# Side-chain replacements in a minibinder against antibiotic biosynthesis monooxygenase

The target is antibiotic biosynthesis monooxygenase from Actinomycetota.

Target sequence: MQPQRGQVVTVFRSRLRRDERALAAYADHAARMSELARAVPGYVEHKVFTAEDGERVTLVTFADREGHETWARDPEHREAQRAGVREYYEEYSISVGAVERASSWARDGRAEATGG

Starting binder: SRKEMYLRVVEIIKVKEIKMEAFVKENPKISKEEVYSILASFFKELLDEFNISEKKQSEVFDLLNLAFTSSFSPKEFVFFALFDAIGYFQELAQ

All structures and binding effects described here are computed, not measured.

## Trial 1

Q: Is the L47M version predicted to bind better than the parent, meaning the best design so far, here the starting binder?

A: No, they are on par. Binder residue 47 lies in helix 2 and makes no lasting contact with the target as either leucine or methionine. Exchanging similar hydrophobic side chains away from the interface probably changes little. The parent keeps L47.

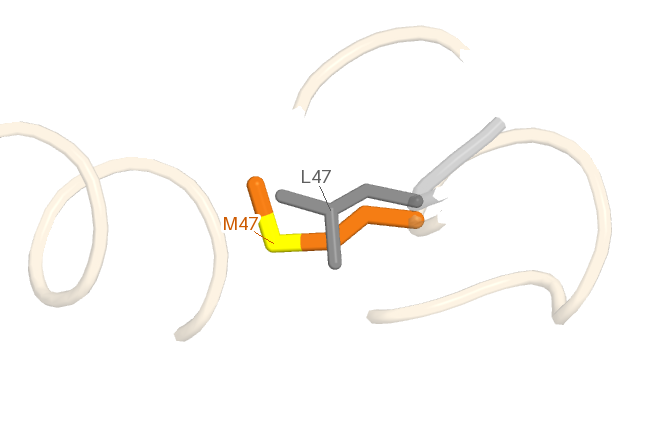
L47M, with no target residue near enough to draw; close-ups show the old side chain in gray, the new in orange and target residues in blue. The close-ups each come from a single predicted structure, whose polar contacts are dashed; only those that persist from model to model count as bonds in the text.

## Trial 2

Q: If we introduce E59Y+G87E, should we expect the binder to improve?

A: No, expect no meaningful change. In helix 3, Y59 keeps the glutamate's contact with target V85, adds R86 and hydrogen-bonds to the backbone of R82. In helix 4, binder E87 rests against target R82, which glycine only grazed. However, binder D62 loses its backbone hydrogen bond to target Y92, while L63 and L66 leave target V85 and I94, respectively. Gains and losses may cancel, and neither replacement is kept.

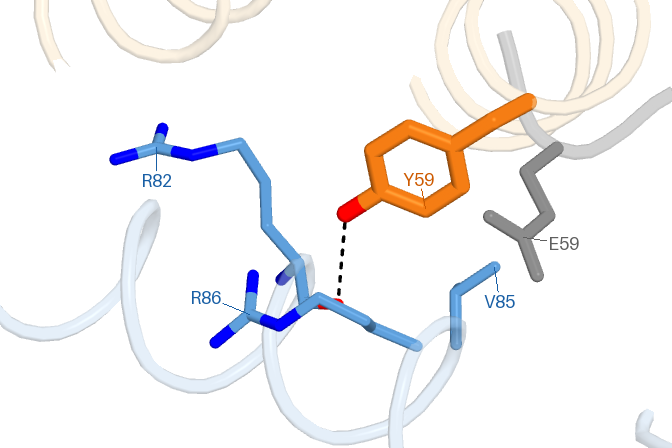
E59Y with target R82, V85 and R86.

## Trial 3

Q: True or false: relative to the parent, F80Q+G87D would favor binding.

A: False; it is predicted to disfavor binding. The parent's F80, in helix 4, lies against target A72, R73 and R78, while G87 only brushes target R82. The variant cannot be placed reliably, so its contacts are unknown. Losing the aromatic surface is a plausible cost, but the new aspartate could also contribute. The parent stands.

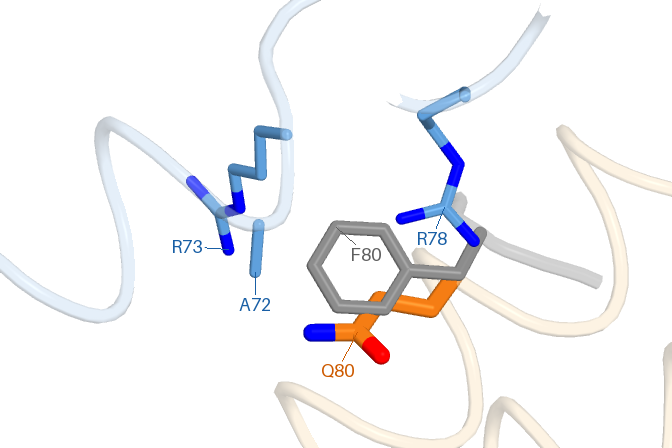
F80Q with target A72, R73 and R78.

## Trial 4

Q: How does D84E affect the binder's recognition of the target?

A: Predicted recognition suffers. In helix 4 of the parent, D84 forms salt bridges with target R78 and R82. Glutamate keeps the charge but adds a methylene group, and no dependable bound arrangement emerges. This suggests that charge alone is not enough here. D84 stays.

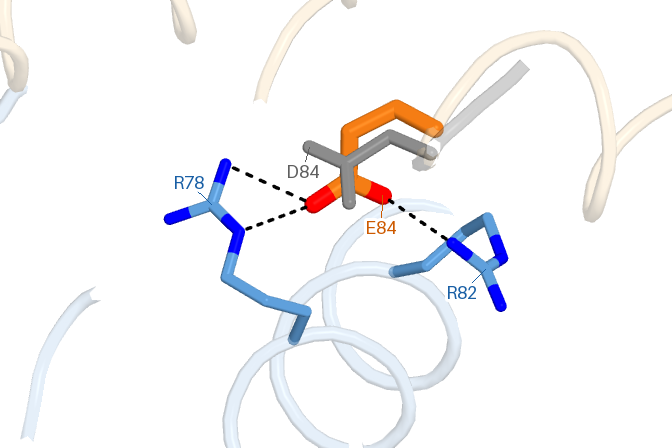
D84E with target R78 and R82.

## Trial 5

Q: Can you predict the direction in which D84V shifts affinity?

A: Downward; affinity is expected to drop. Valine is compact, like aspartate, but has no carboxylate to pair with target R78 and R82. The variant's position on the target is uncertain, so blaming the missing salt bridges is an inference. The parent is unchanged.

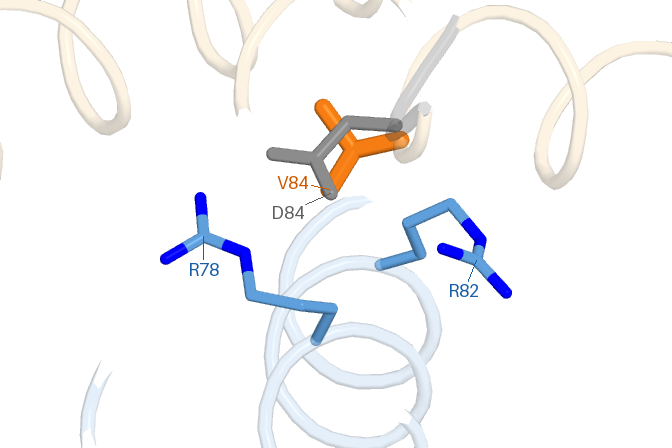
D84V laid onto the parent's pose, with target R78 and R82.

## Trial 6

Q: Which way does affinity for the target move with D62A?

A: Sharply upward, in the prediction. In helix 3, D62 touches target V85 and makes a backbone hydrogen bond to Y92. Alanine retains only the V85 contact. Binder L66 also loses target Q81, and binder F72 loses target V96, so the contacts do not explain the gain. Alanine may help by favoring the helix, or by removing a charge that is costly to desolvate beside a valine. The D62A variant becomes the parent.

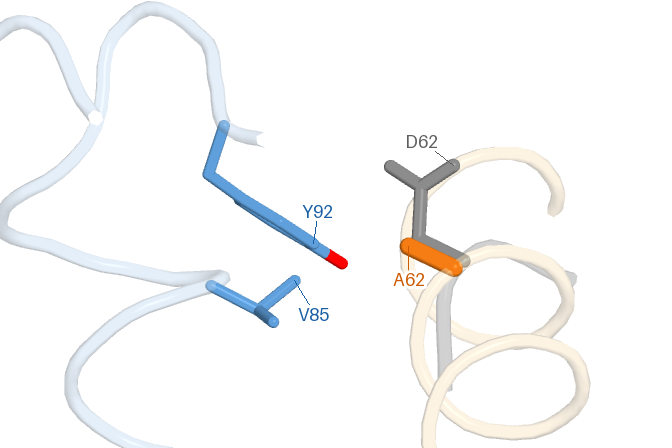
D62A with target V85 and Y92.

## Trial 7

Q: With A62 in place, is the D84E version a better binder than the parent?

A: No, it is predicted to be poorer. E84 preserves the salt bridges to target R78 and R82 and also leans on R82, while binder A62 gains a backbone hydrogen bond to target Y92. Yet binder F83 comes away from target P75 and R78, and binder L66 from target I94. Accommodating the longer acid may disturb the surrounding packing. The parent keeps D84.

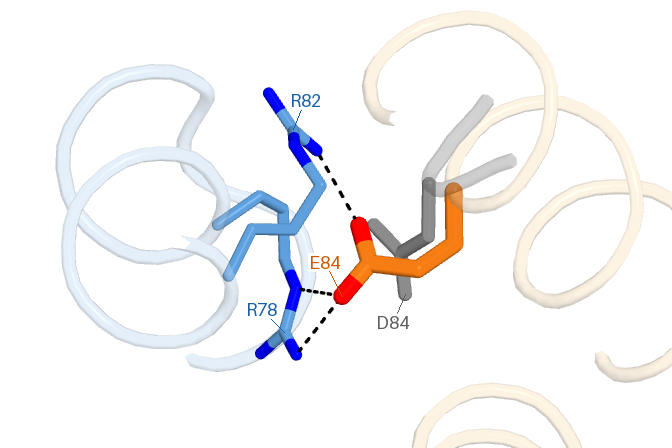
D84E beside target R78 and R82.

## Trial 8

Q: Should we expect an improvement if we introduce F83Y?

A: No, expect much the same binding. Either ring at this helix 4 position sits against target P75 and R78, and the added hydroxyl finds no hydrogen-bond partner on the target. Binder F72 regains target V96, to no evident benefit. F83 is retained.

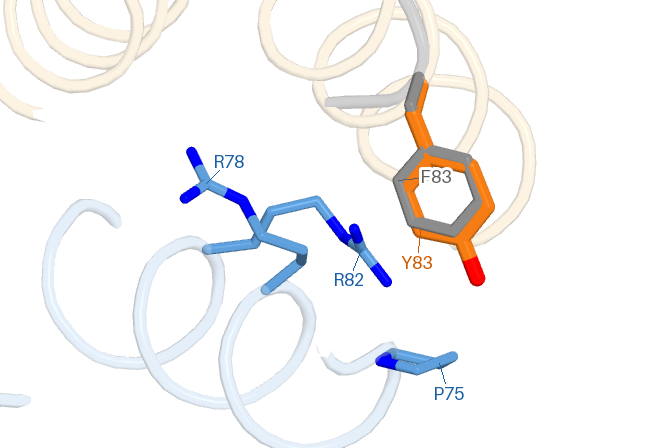
F83Y with target P75, R78 and R82.

## Trial 9

Q: True or false: F80D+E91W would favor binding over the parent.

A: False; modelled binding weakens. Both positions are in helix 4. Where F80 covers target A72, R73 and R78, aspartate reaches only R78. W91 escapes the glutamate's like-charge approach to target E79, but trades salt bridges with R82 and R86 for packing against R86 alone.

Binder F83 also loses target P75 and R78, and gains along helix 3 apparently fail to compensate. Either replacement could be responsible, and both are dropped.

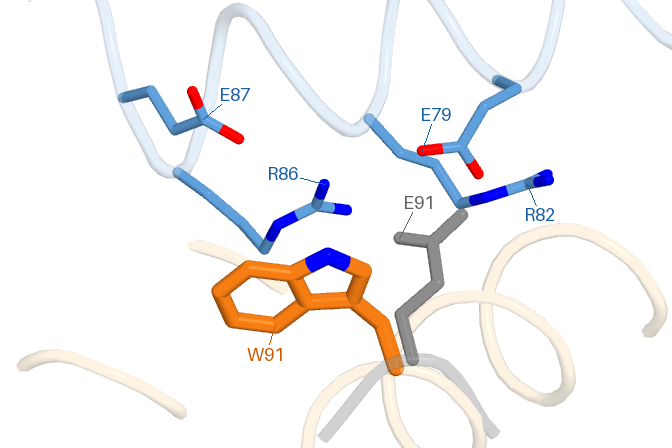
E91W with target E79, R82, R86 and E87.

## Trial 10

Q: What does A67R do to recognition of the target?

A: Recognition is predicted to suffer badly. The small A67 in helix 3 lies just within reach of target R78. Arginine would bring bulk and a like charge to that spot, so crowding and repulsion are reasonable suspects, though there is no trustworthy model of the complex to check. A67 stays.

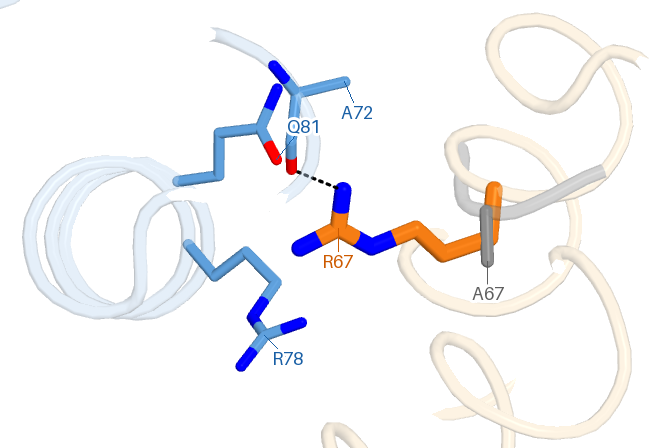
A67R with target A72, R78 and Q81.

## Trial 11

Q: In which direction would you predict Y88F to shift affinity?

A: Neither; expected affinity is unchanged. Tyrosine and phenylalanine at this helix 4 position both lie against target R86. The ring seems to supply the contact, with little help from the hydroxyl. The parent keeps Y88.

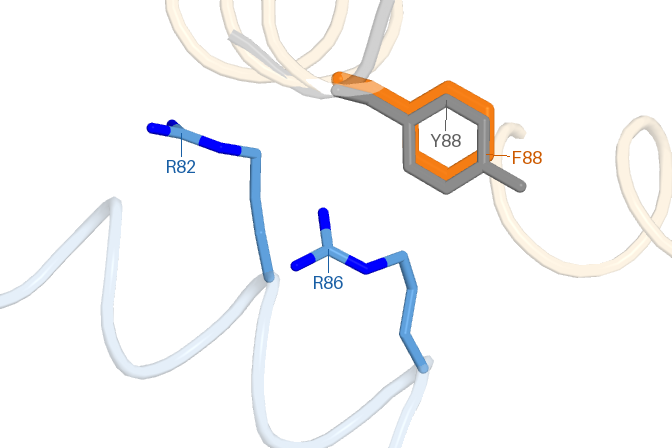
Y88F with target R82 and R86.

## Trial 12

Q: Where does affinity go with S70Q?

A: Computed affinity goes up. In helix 3, serine only skims target H68, A72, R78, Q81 and I94. Glutamine hydrogen-bonds to R78 and Q81, makes a backbone hydrogen bond with H68 and rests against I94. Its longer, neutral side chain appears to fill a partly polar site that serine leaves open, outweighing the loss of the salt bridge between binder D84 and target R82. S70Q joins D62A in the parent.

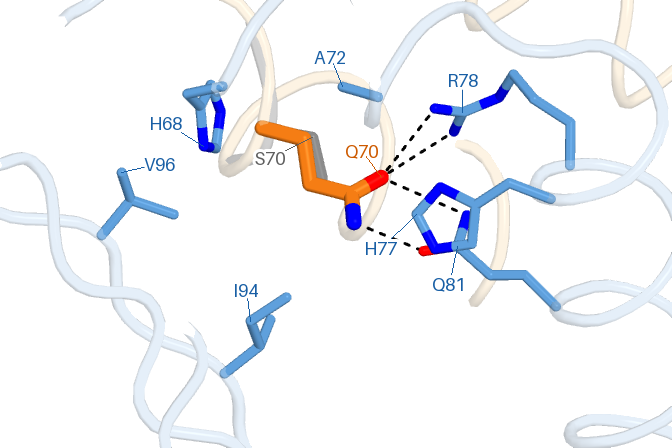
S70Q amid target residues including H68, R78, Q81 and I94.

## Trial 13

Q: Does L66M make a better binder than the parent?

A: No, the prediction puts them level. Like leucine, methionine at this helix 3 position contacts target Q81, Y92 and I94, suggesting that either hydrophobic shape suits the patch. Binder F72 picks up target V8 and V96 without a clear advantage. L66 remains.

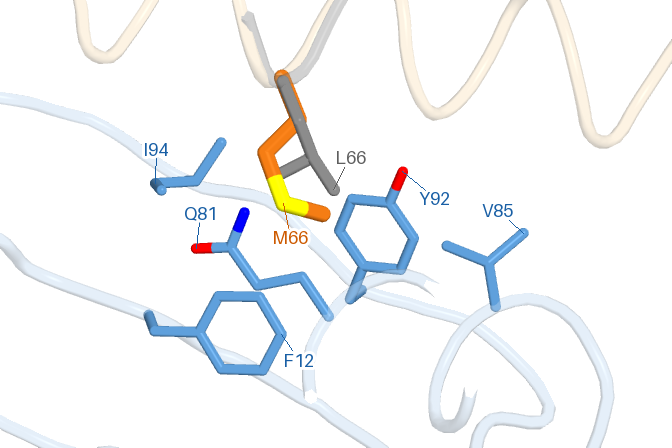
L66M with target F12, Q81, V85, Y92 and I94.

## Trial 14

Q: If we introduce F83I, should the binder improve?

A: No, expect no real difference. Isoleucine gives up the ring's packing against target P75 and R78 and only grazes R78 and R82. Next door, binder D84 stops packing against target R78 but recovers its salt bridge to R82, which may offset the loss. The parent keeps F83.

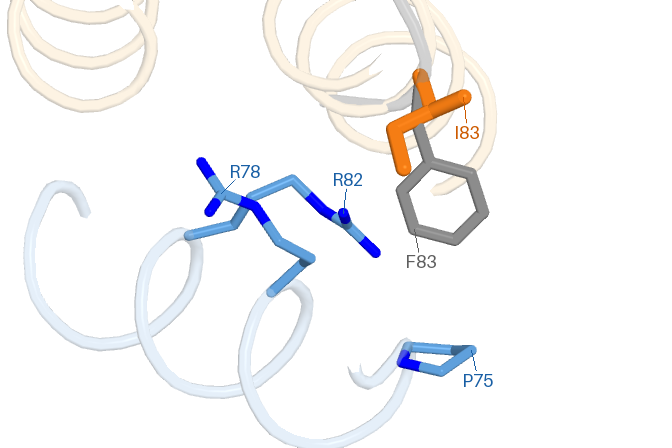
F83I with target P75, R78 and R82.

## Trial 15

Q: True or false: compared with the parent, D84K would favor binding.

A: False; it is predicted to disfavor binding strongly. The parent's D84 lies against target R78 and forms a salt bridge with it. Lysine reverses the charge, presumably turning attraction into repulsion near target R78 and R82, and no convincing placement is found. D84 is retained.

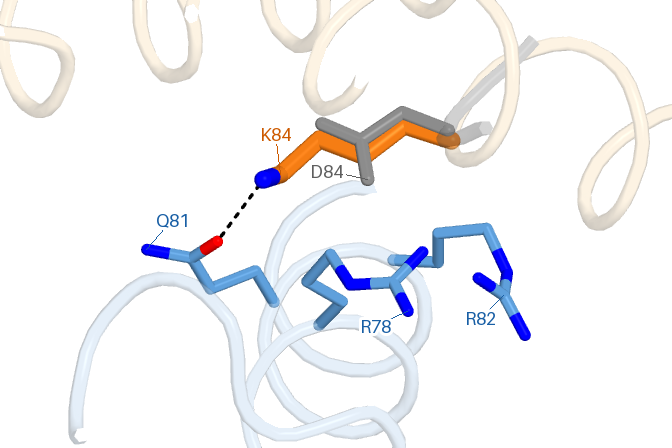
D84K with target R78, Q81 and R82.

## Trial 16

Q: What is the effect of E59V+L63I on recognition?

A: Modelled recognition declines. In helix 3, E59 contacts target V85 and R86, whereas valine scarcely reaches R86. L63 contacts target R82 and V85, whereas isoleucine keeps only R82. Binder D84 regains its salt bridge to target R82, apparently not enough to compensate. Reduced cover of V85 may be the cost, or the lower helix preference of beta-branched residues. The replacements cannot be judged separately, and neither is kept.

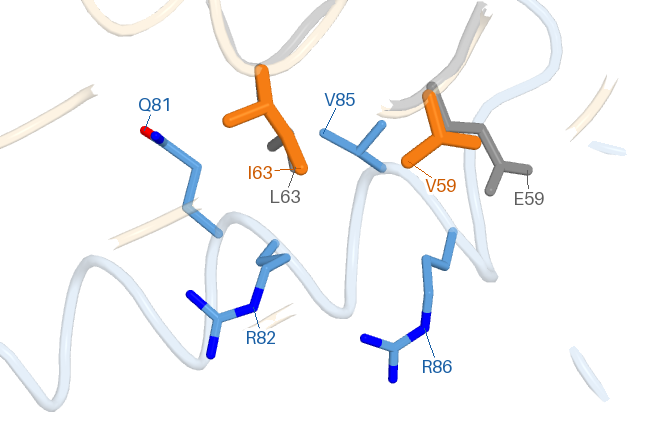
E59V+L63I with target Q81, R82, V85 and R86.

## Trial 17

Q: What shift in affinity would you predict for Q70R+F80D?

A: Downward; a large drop is expected. Binder R70 keeps links to target H68, Q81 and I94 and adds W71, A72 and H77, but the hydrogen bond to R78 gives way to a close approach of positive charges. Binder D80 gains a salt bridge to target R73 while losing A72. Repulsion and the missing aromatic ring may both outweigh the new contacts, in unknown proportions. The parent stands.

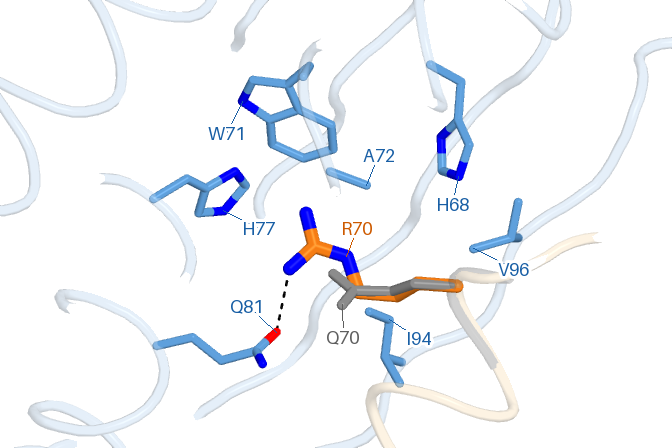
Q70R amid target residues including H68, W71, A72, H77, Q81 and I94.

## Trial 18

Q: Which direction does affinity take with E76S+F79E?

A: Upward, by prediction. In helix 4, binder E76 sits close to the like-charged target E69, and serine substitutes a hydrogen bond to it. Binder E79 keeps the phenylalanine's contact with target R73 and adds a salt bridge. In the adjacent loop, binder F72 gains contact with target V8 and a backbone hydrogen bond to E69. Better charge matching probably helps, although neither replacement is tested alone. Both enter the parent.

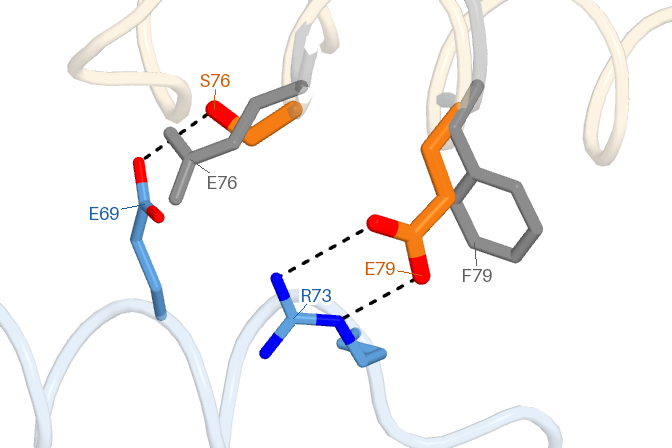
E76S+F79E with target E69 and R73.

## Trial 19

Q: Is the A67G version a better binder than the parent?

A: No, their predicted binding is comparable. Alanine and glycine both make only glancing contact with target R78. Binder D84 gains packing against target R78 and a salt bridge to R82, perhaps balanced by glycine's tendency to loosen a helix. A67 is kept.

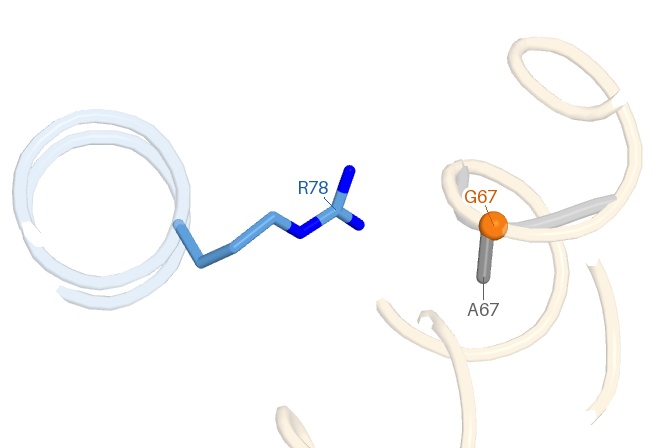
A67G with target R78.

## The best design and what this target favors

The best design overall carries D62A+S70Q+E76S+F79E. It is predicted to bind far better than the starting binder, with a confidently modelled interface.

Final binder: SRKEMYLRVVEIIKVKEIKMEAFVKENPKISKEEVYSILASFFKELLDEFNISEKKQSEVFALLNLAFTQSFSPKSFVEFALFDAIGYFQELAQ

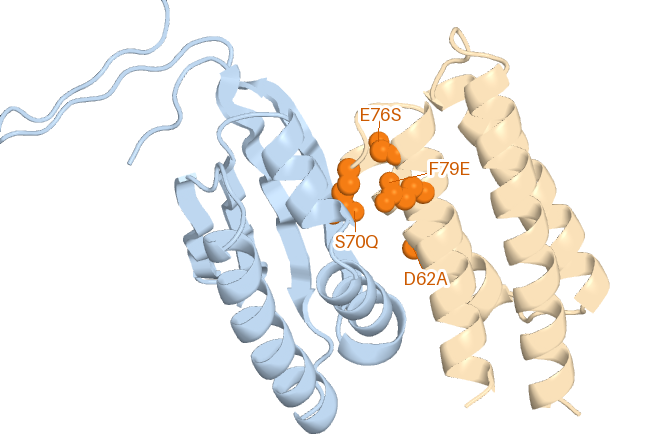
The final complex, with the target pale blue, the binder pale orange and side chains that differ from the start as orange spheres.

Along binder helix 3, the predictions favor alanine over aspartate at 62, beside target V85, and a neutral glutamine at 70 that reaches target H68, R78 and Q81. Binder E59 and L63 cover target V85, and leucine or methionine at 66 suits target Y92 and I94. Position 67 does best kept small. In the loop, binder F72 spans target V8, R65, H68, E69 and V96, though no trial tests it.

Along helix 4, the predictions favor acids facing the target's arginines: binder E79 at R73, D84 at R78, and E91 at R82 and R86. Aspartate outranks every alternative tried at 84, while the benefit of binder E79 is seen only together with the small, neutral S76 opposite target E69. Aromatic F80 appears worth keeping, since every variant lacking it declines, although each carries another replacement. Position 83 tolerates tyrosine or isoleucine, and 88 tolerates phenylalanine.

The predictions argue against positive charge near target R78, against lengthening or removing the acid at binder position 84, and against thinning the packing over target V85.